The binder covers a largely helical patch on the quinol monooxygenase YgiN from Bacteroidota, along with an adjoining loop and a stretch of strand. Methionine, leucine and phenylalanine side chains make much of this surface hydrophobic, with charged and polar groups among them. The binder is a 78-residue helical minibinder. All structures and outcomes here are computed predictions, untested by experiment.

Target sequence: MSNDSKPVTVLITSRIKPGKMETAKFELDTVIKTVIERESACQGIQVYDNPDDPQQLLIIEKWNSKDIFLGPHMQEPHMIAFMKVAESFLDGKAAFTFWNEVLSTT

Starting binder: NFDNPYDYIEYLAEEHIKKARRVGAEEIEEVADIGIYSIKWLLWIFEDDFSPEEIEEIKDLIEEIKEIAEEKLEEEEQ

The predicted pose of the binder on its target:
Amino acid sequence: MSNDSKPVTVLITSRIKPGKMETAKFELDTVIKTVIERESACQGIQVYDNPDDPQQLLIIEKWNSKDIFLGPHMQEPHMIAFMKVAESFLDGKAAFTFWNEVLSTT
Amino acid sequence: NFDNPYDYIEYLAEEHIKKARRVGAEEIEEVADIGIYSIKWLLWIFEDDFSPEEIEEIKDLIEEIKEIAEEKLEEEEQ
């Protein structure tokens, strides 16, 4: 793992307990709004569901650096609060992967 | 340093343990929450890179924070 300050894209895949997708989307919407409002190092967050798998979510986050994402971001009160409620709707653990953007048309 | 995620998590957990030991009963619930859940986030992100022994060691550090908090809250109630 690098101490690199380059921008990073974080891909997060998760499964949601049957019957809990509305709750998950509501709680995600709430925490994401707080992240955008309070954490200037976040460049953007997009959330996708999968029409072929009603339990699956994909979250794509862009951050100024991996160090900020793994350090101060994970200690923010709103991230602590989110993890507590996530126990009620997550079906297992999320998977995190870290990416560098190499090509962009925008 | 994120070159070694296990060492980073261990370092942060130990710093949270130290803080939990320093604060009083009025602050311990908030301090423990931050320590416990920030380390749980990092464990979630990286546990597939860890051995079962490493995972158990991190969980033991989380439990230490919980135990410190429980002790301080019980002392206040005496």

At the start, the binder's second helix forms the interface. Its Y37, W41, L42, W44, I45 and F46 lie against nonpolar parts of the target, while its D33, K40 and D48 form salt bridges with target K84, E87 and K93, respectively. Each step makes substitutions in the running best and is compared with it.

With N1S+P5L, the binder likely ranks alongside the running best, so the starting design stays. Neither original residue holds a steady contact with the target. The new serine, at the tip of the binder, only grazes target M1 and S2, and the leucine in the first helix finds no lasting partner.

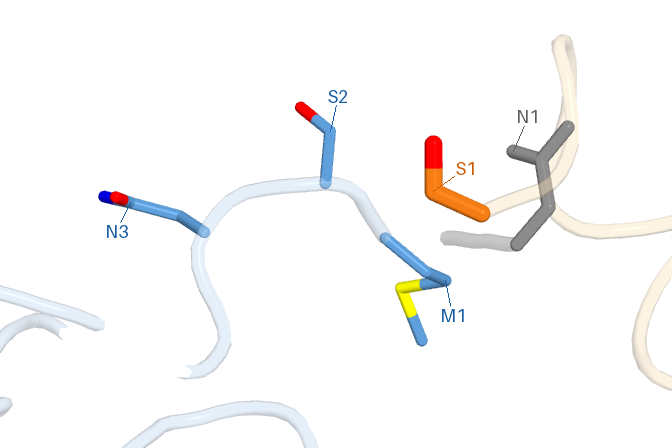
N1S near target M1, S2 and N3, with the old side chain in gray, the new one in orange and target residues in blue. In every panel, a dashed line is a polar contact in that particular model; the description keeps to bonds found in a majority of the models.

Where N1Q+L42F is made, predicted affinity slips, and the pair is dropped. The glutamine just brushes target D67. Binder F42 rests against target L70, as the leucine does, so the contacts do not explain the loss. A rigid aromatic ring may fit here less well, but it is not tested alone.

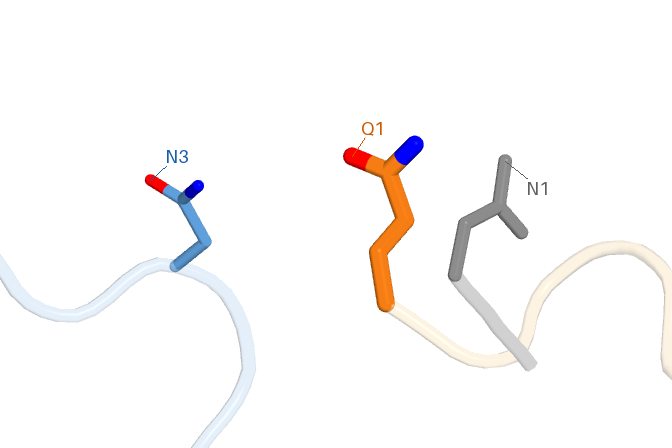
N1Q beside target N3.

Variant N1D has a computed affinity similar to that of the running best and is not kept. The aspartate puts a negative charge at the binder's tip but only skims target M1. A terminal side chain this loosely engaged probably contributes little.

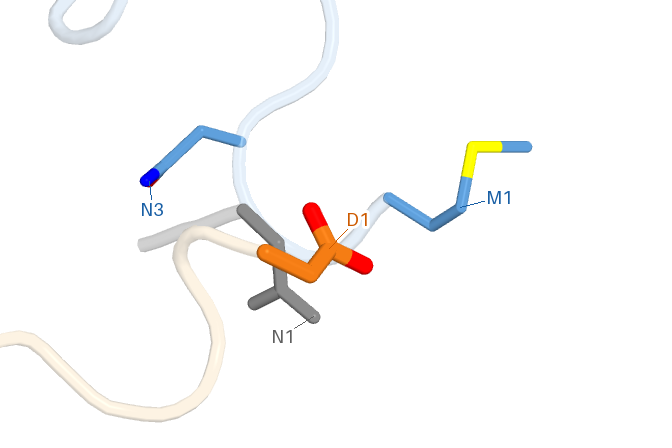
N1D with target M1 and N3.

The model estimates that P5F+H16L diminishes binding, and both are discarded. Binder F5 reaches target K66 and L70, which the proline does not, and binder I34 meets target I80. However, L16 gives up the histidine's faint contact with target Q75. Binder W41 also loses its hydrogen bond to the target M79 backbone, and binder I45 leaves target F98. New contacts at the edge may come at the expense of the central helix's fit.

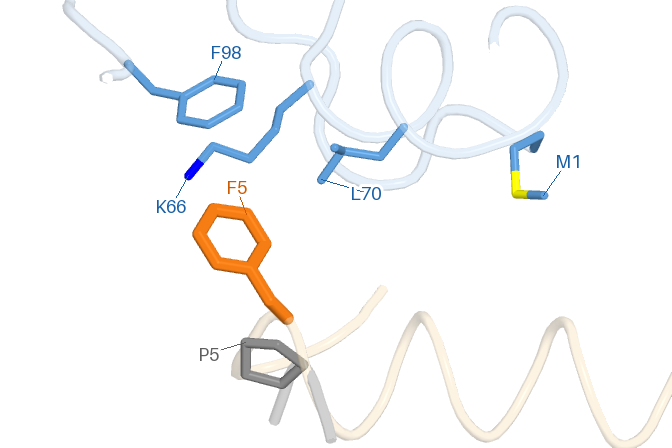
P5F with target M1, K66, L70 and F98.

One would expect the K40I variant to bind about as tightly as the running best, which stays. Binder K40, in the second helix, lies against target M83 and pairs with target E87. Isoleucine keeps the nonpolar contact and gives up the salt bridge. That bridge may be worth little, as is common where water competes for the charges.

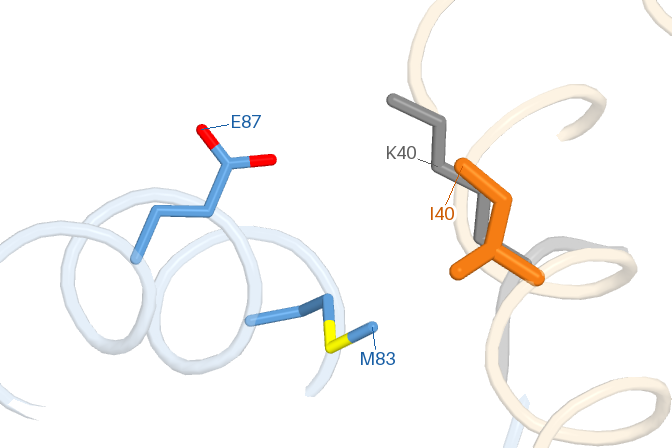
K40I with target M83 and E87.

With F2Y+D33N, the binder is again predicted to rank level with the running best, and neither is adopted. In the opening loop, tyrosine settles against target D67 and L70, where the phenylalanine has no steady contact at this stage. Binder N33 replaces the salt bridge to target K84 with a hydrogen bond. A neutral partner may suffice for this lysine, or the two effects may cancel.

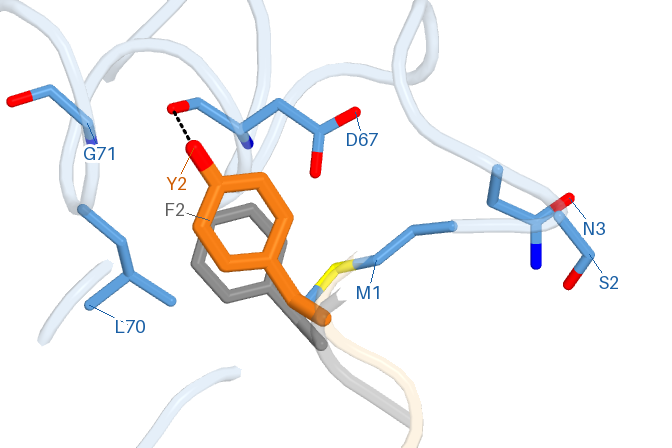
F2Y with target M1, S2, N3, D67, L70 and G71.

Where Y37D+W41F is made, modelled affinity falls, and the pair is set aside. Binder Y37 spans target I80, M83 and K84. Aspartate loses M83 and forms a salt bridge with K84, while binder D33 loses its own. Binder F41 still meets target M74, M79 and M83, but no longer reaches F82 and lacks the indole NH that can bond to the M79 backbone. Binder I45 also loses target F98. Shrinking both aromatics probably costs more than the contacts gained by binder I34, L42 and W44 repay.

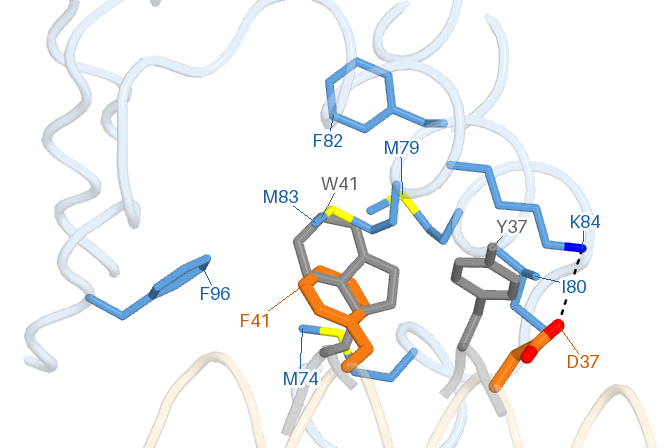
W41F and Y37D with target M74, M79, I80, F82, M83, K84 and F96.

Variant Y37E+S38M has a lower computed affinity than the running best and is not carried forward. Glutamate reaches target I80 and K84 but, like aspartate, leaves M83. Binder M38 contacts target Q75, as the serine does, and binder Y8 gains a hydrogen bond to the target D67 backbone. Replacing a ring with a charge beside nonpolar residues is a plausible cause, though the methionine may also contribute.

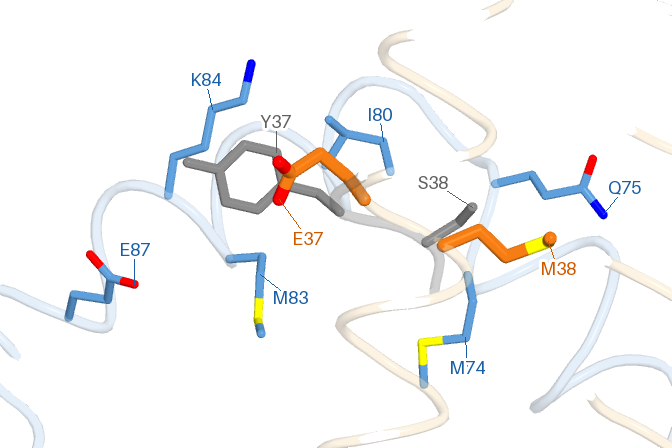
Y37E and S38M with target M74, Q75, I80, M83, K84 and E87.

The model estimates that D3K+H16Y boosts binding, and this variant becomes the running best. In the binder's first helix, H16 only grazes target Q75, whereas the longer tyrosine forms a hydrogen bond with it. A glutamine amide suits a hydroxyl partner because it can both donate and accept. Binder position 3 has no steady target contact with either charge. The new bond is the visible explanation, but the charge reversal could also matter.

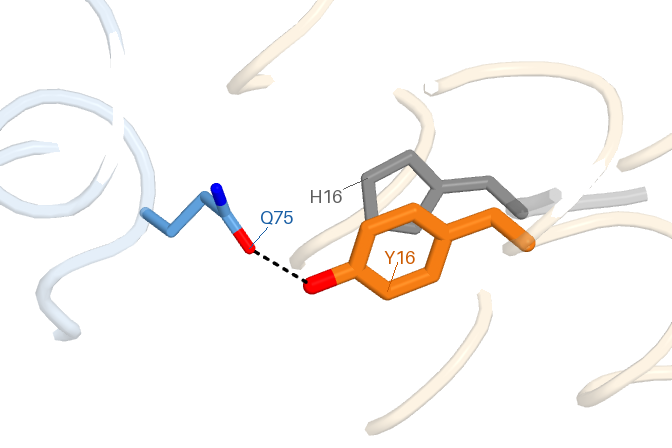
H16Y with target Q75.

One would expect the Y37D variant to bind more weakly than the running best, so the tyrosine stays. Made alone, the aspartate again touches target I80, pairs with K84 and loses M83. The salt bridge apparently cannot replace a broad ring lying across this part of the target helix.

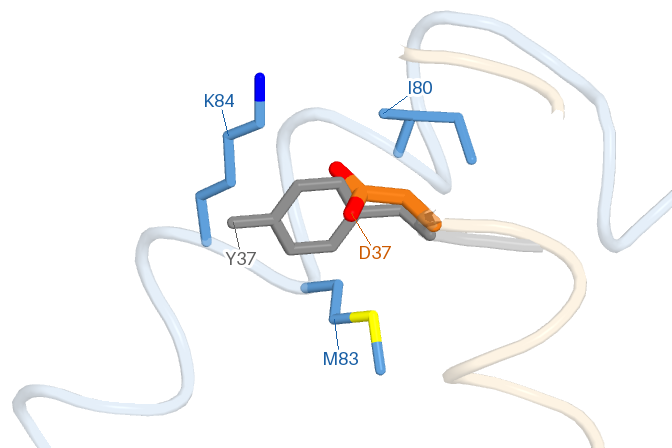
Y37D with target I80, M83 and K84.

With L12A+Y37F, the binder likely ranks far below the running best, and both are rejected. The contacts offer little explanation. Binder F37 retains target I80, M83 and K84, and binder A12 skims target Q75 just as the leucine does. Binder Y16 even gains packing with Q75, and W44 a backbone hydrogen bond to target K93. The tyrosine hydroxyl may matter, or L12 may support the binder's own helices; this step cannot separate the two.

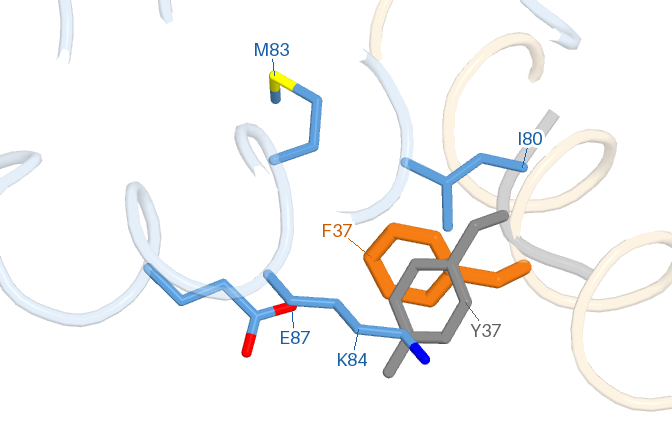
Y37F with target I80, M83, K84 and E87.

Where W44M is made, predicted affinity climbs, and the methionine joins K3 and Y16 in the running best. In the preceding design, binder W44 lies against target L90, K93, A94 and F96. Methionine keeps A94 and F96, lets go of L90 and K93, and reaches M83. A slim, flexible side chain probably fits between the target's helix and strand better than a rigid indole.

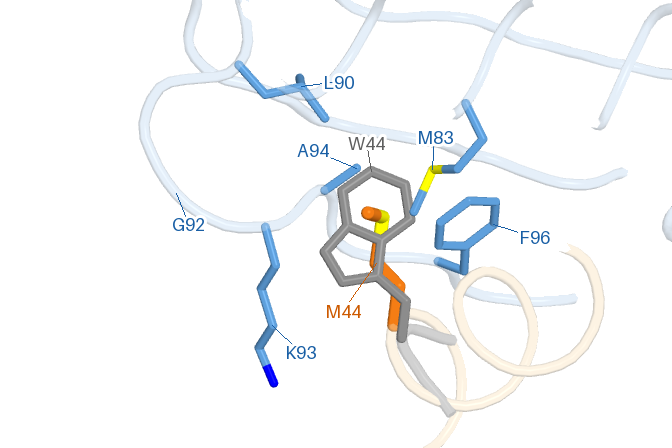
W44M with target M83, L90, G92, K93, A94 and F96.

Variant N4T+E15K has about the same computed affinity as the running best and is not retained. Binder position 4 stays clear of the target, and K15, in the first helix, only brushes target Q75. Binder Y8 gains contact with target G71 and a hydrogen bond to Q75, while binder F2 loses the contacts it has by now made with target D67 and L70. These shifts may offset each other.

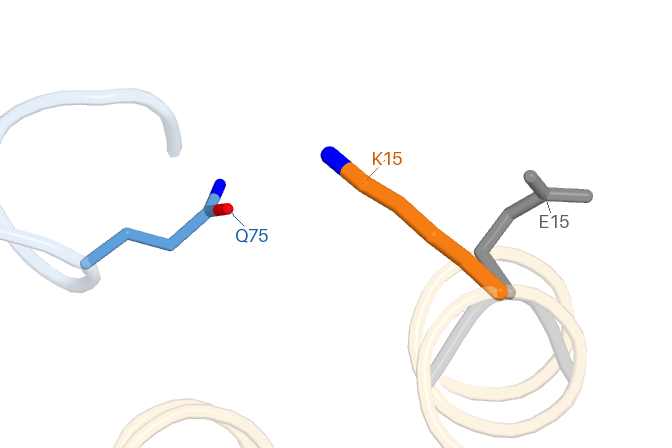
E15K near target Q75.

The model estimates that L12I+L42Q weakens binding, so the pair is dropped. Binder I12 grazes target Q75 as before. Binder Q42 trades leucine's hydrophobic contact with target L70 for a hydrogen bond to that residue's backbone. Binder F2 comes away from D67 and L70, and Y16 loses its bond to Q75, although Y8 reaches target G71 and M44 reaches target L90. A polar amide may be a poor cover for L70, but the change at position 12 could share the blame.

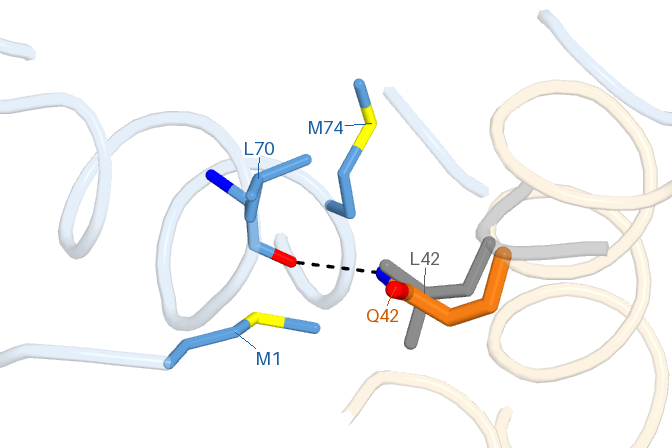
L42Q with target M1, L70 and M74.

One would expect the E71K variant to bind as tightly as the running best, which is unchanged. The position lies in the binder's third helix and has no steady target contact with either charge, which probably explains the indifference.

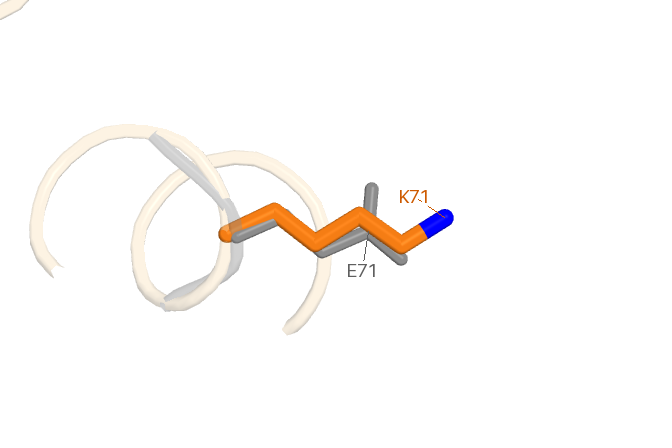
E71K, with no target residue close enough to be drawn.

With E15K+I34K, the binder likely ranks alongside the running best, and neither is kept. Binder K15 again only brushes target Q75. In the second helix, K34 leans against Q75 as the isoleucine does, presumably through its nonpolar stem. Binder F2 gains target G71 and binder Y8 bonds to Q75, with no clear predicted benefit.

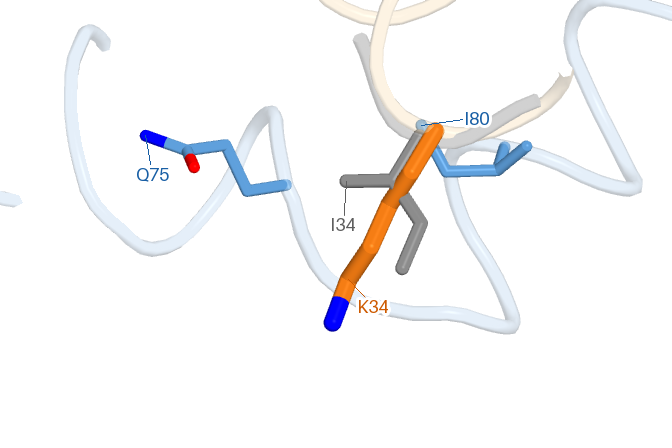
I34K with target Q75 and I80.

The best design overall carries D3K+H16Y+W44M. It is predicted to bind far better than the start, and its interface is modelled with confidence.

Final binder: NFKNPYDYIEYLAEEYIKKARRVGAEEIEEVADIGIYSIKWLLMIFEDDFSPEEIEEIKDLIEEIKEIAEEKLEEEEQ

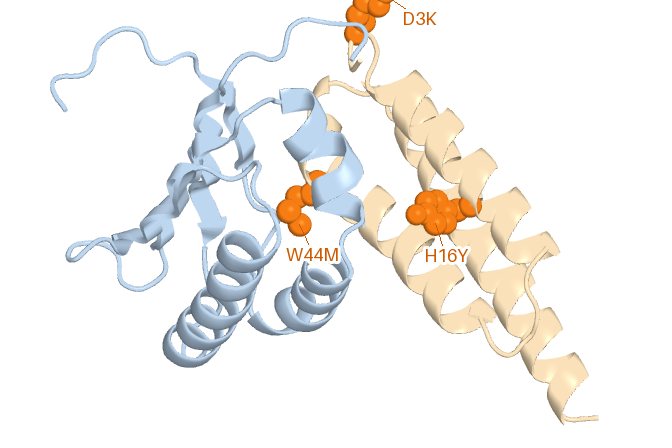
The final complex, with the target in pale blue, the binder in pale orange and the side chains that differ from the start as orange spheres.

For this target, the predictions favor a helix with a well-fitted hydrophobic face. Binder Y37 covers target I80, M83 and K84. Binder W41 sits among target M74, M79, F82, M83 and F96 and bonds to the M79 backbone, though it is never changed alone. At binder position 44, flexible methionine is preferred to tryptophan against target M83, A94 and F96. Binder L42, I45 and F46 cover target L70, with I45 extending to F96 and F98. From the first helix, a tyrosine at 16 that bonds to target Q75 is favored, at least alongside K3.

The predictions disfavor an acidic residue at binder position 37. Aromatic or polar replacements for L42, and changes to L12, also warrant caution, although that evidence comes only from paired substitutions. The salt bridge from binder K40 appears dispensable, that from D33 may be too, and the one from D48 to target K93 is untested. Binder positions 1, 15, 34 and 71 accept the charged residues tried with little predicted effect.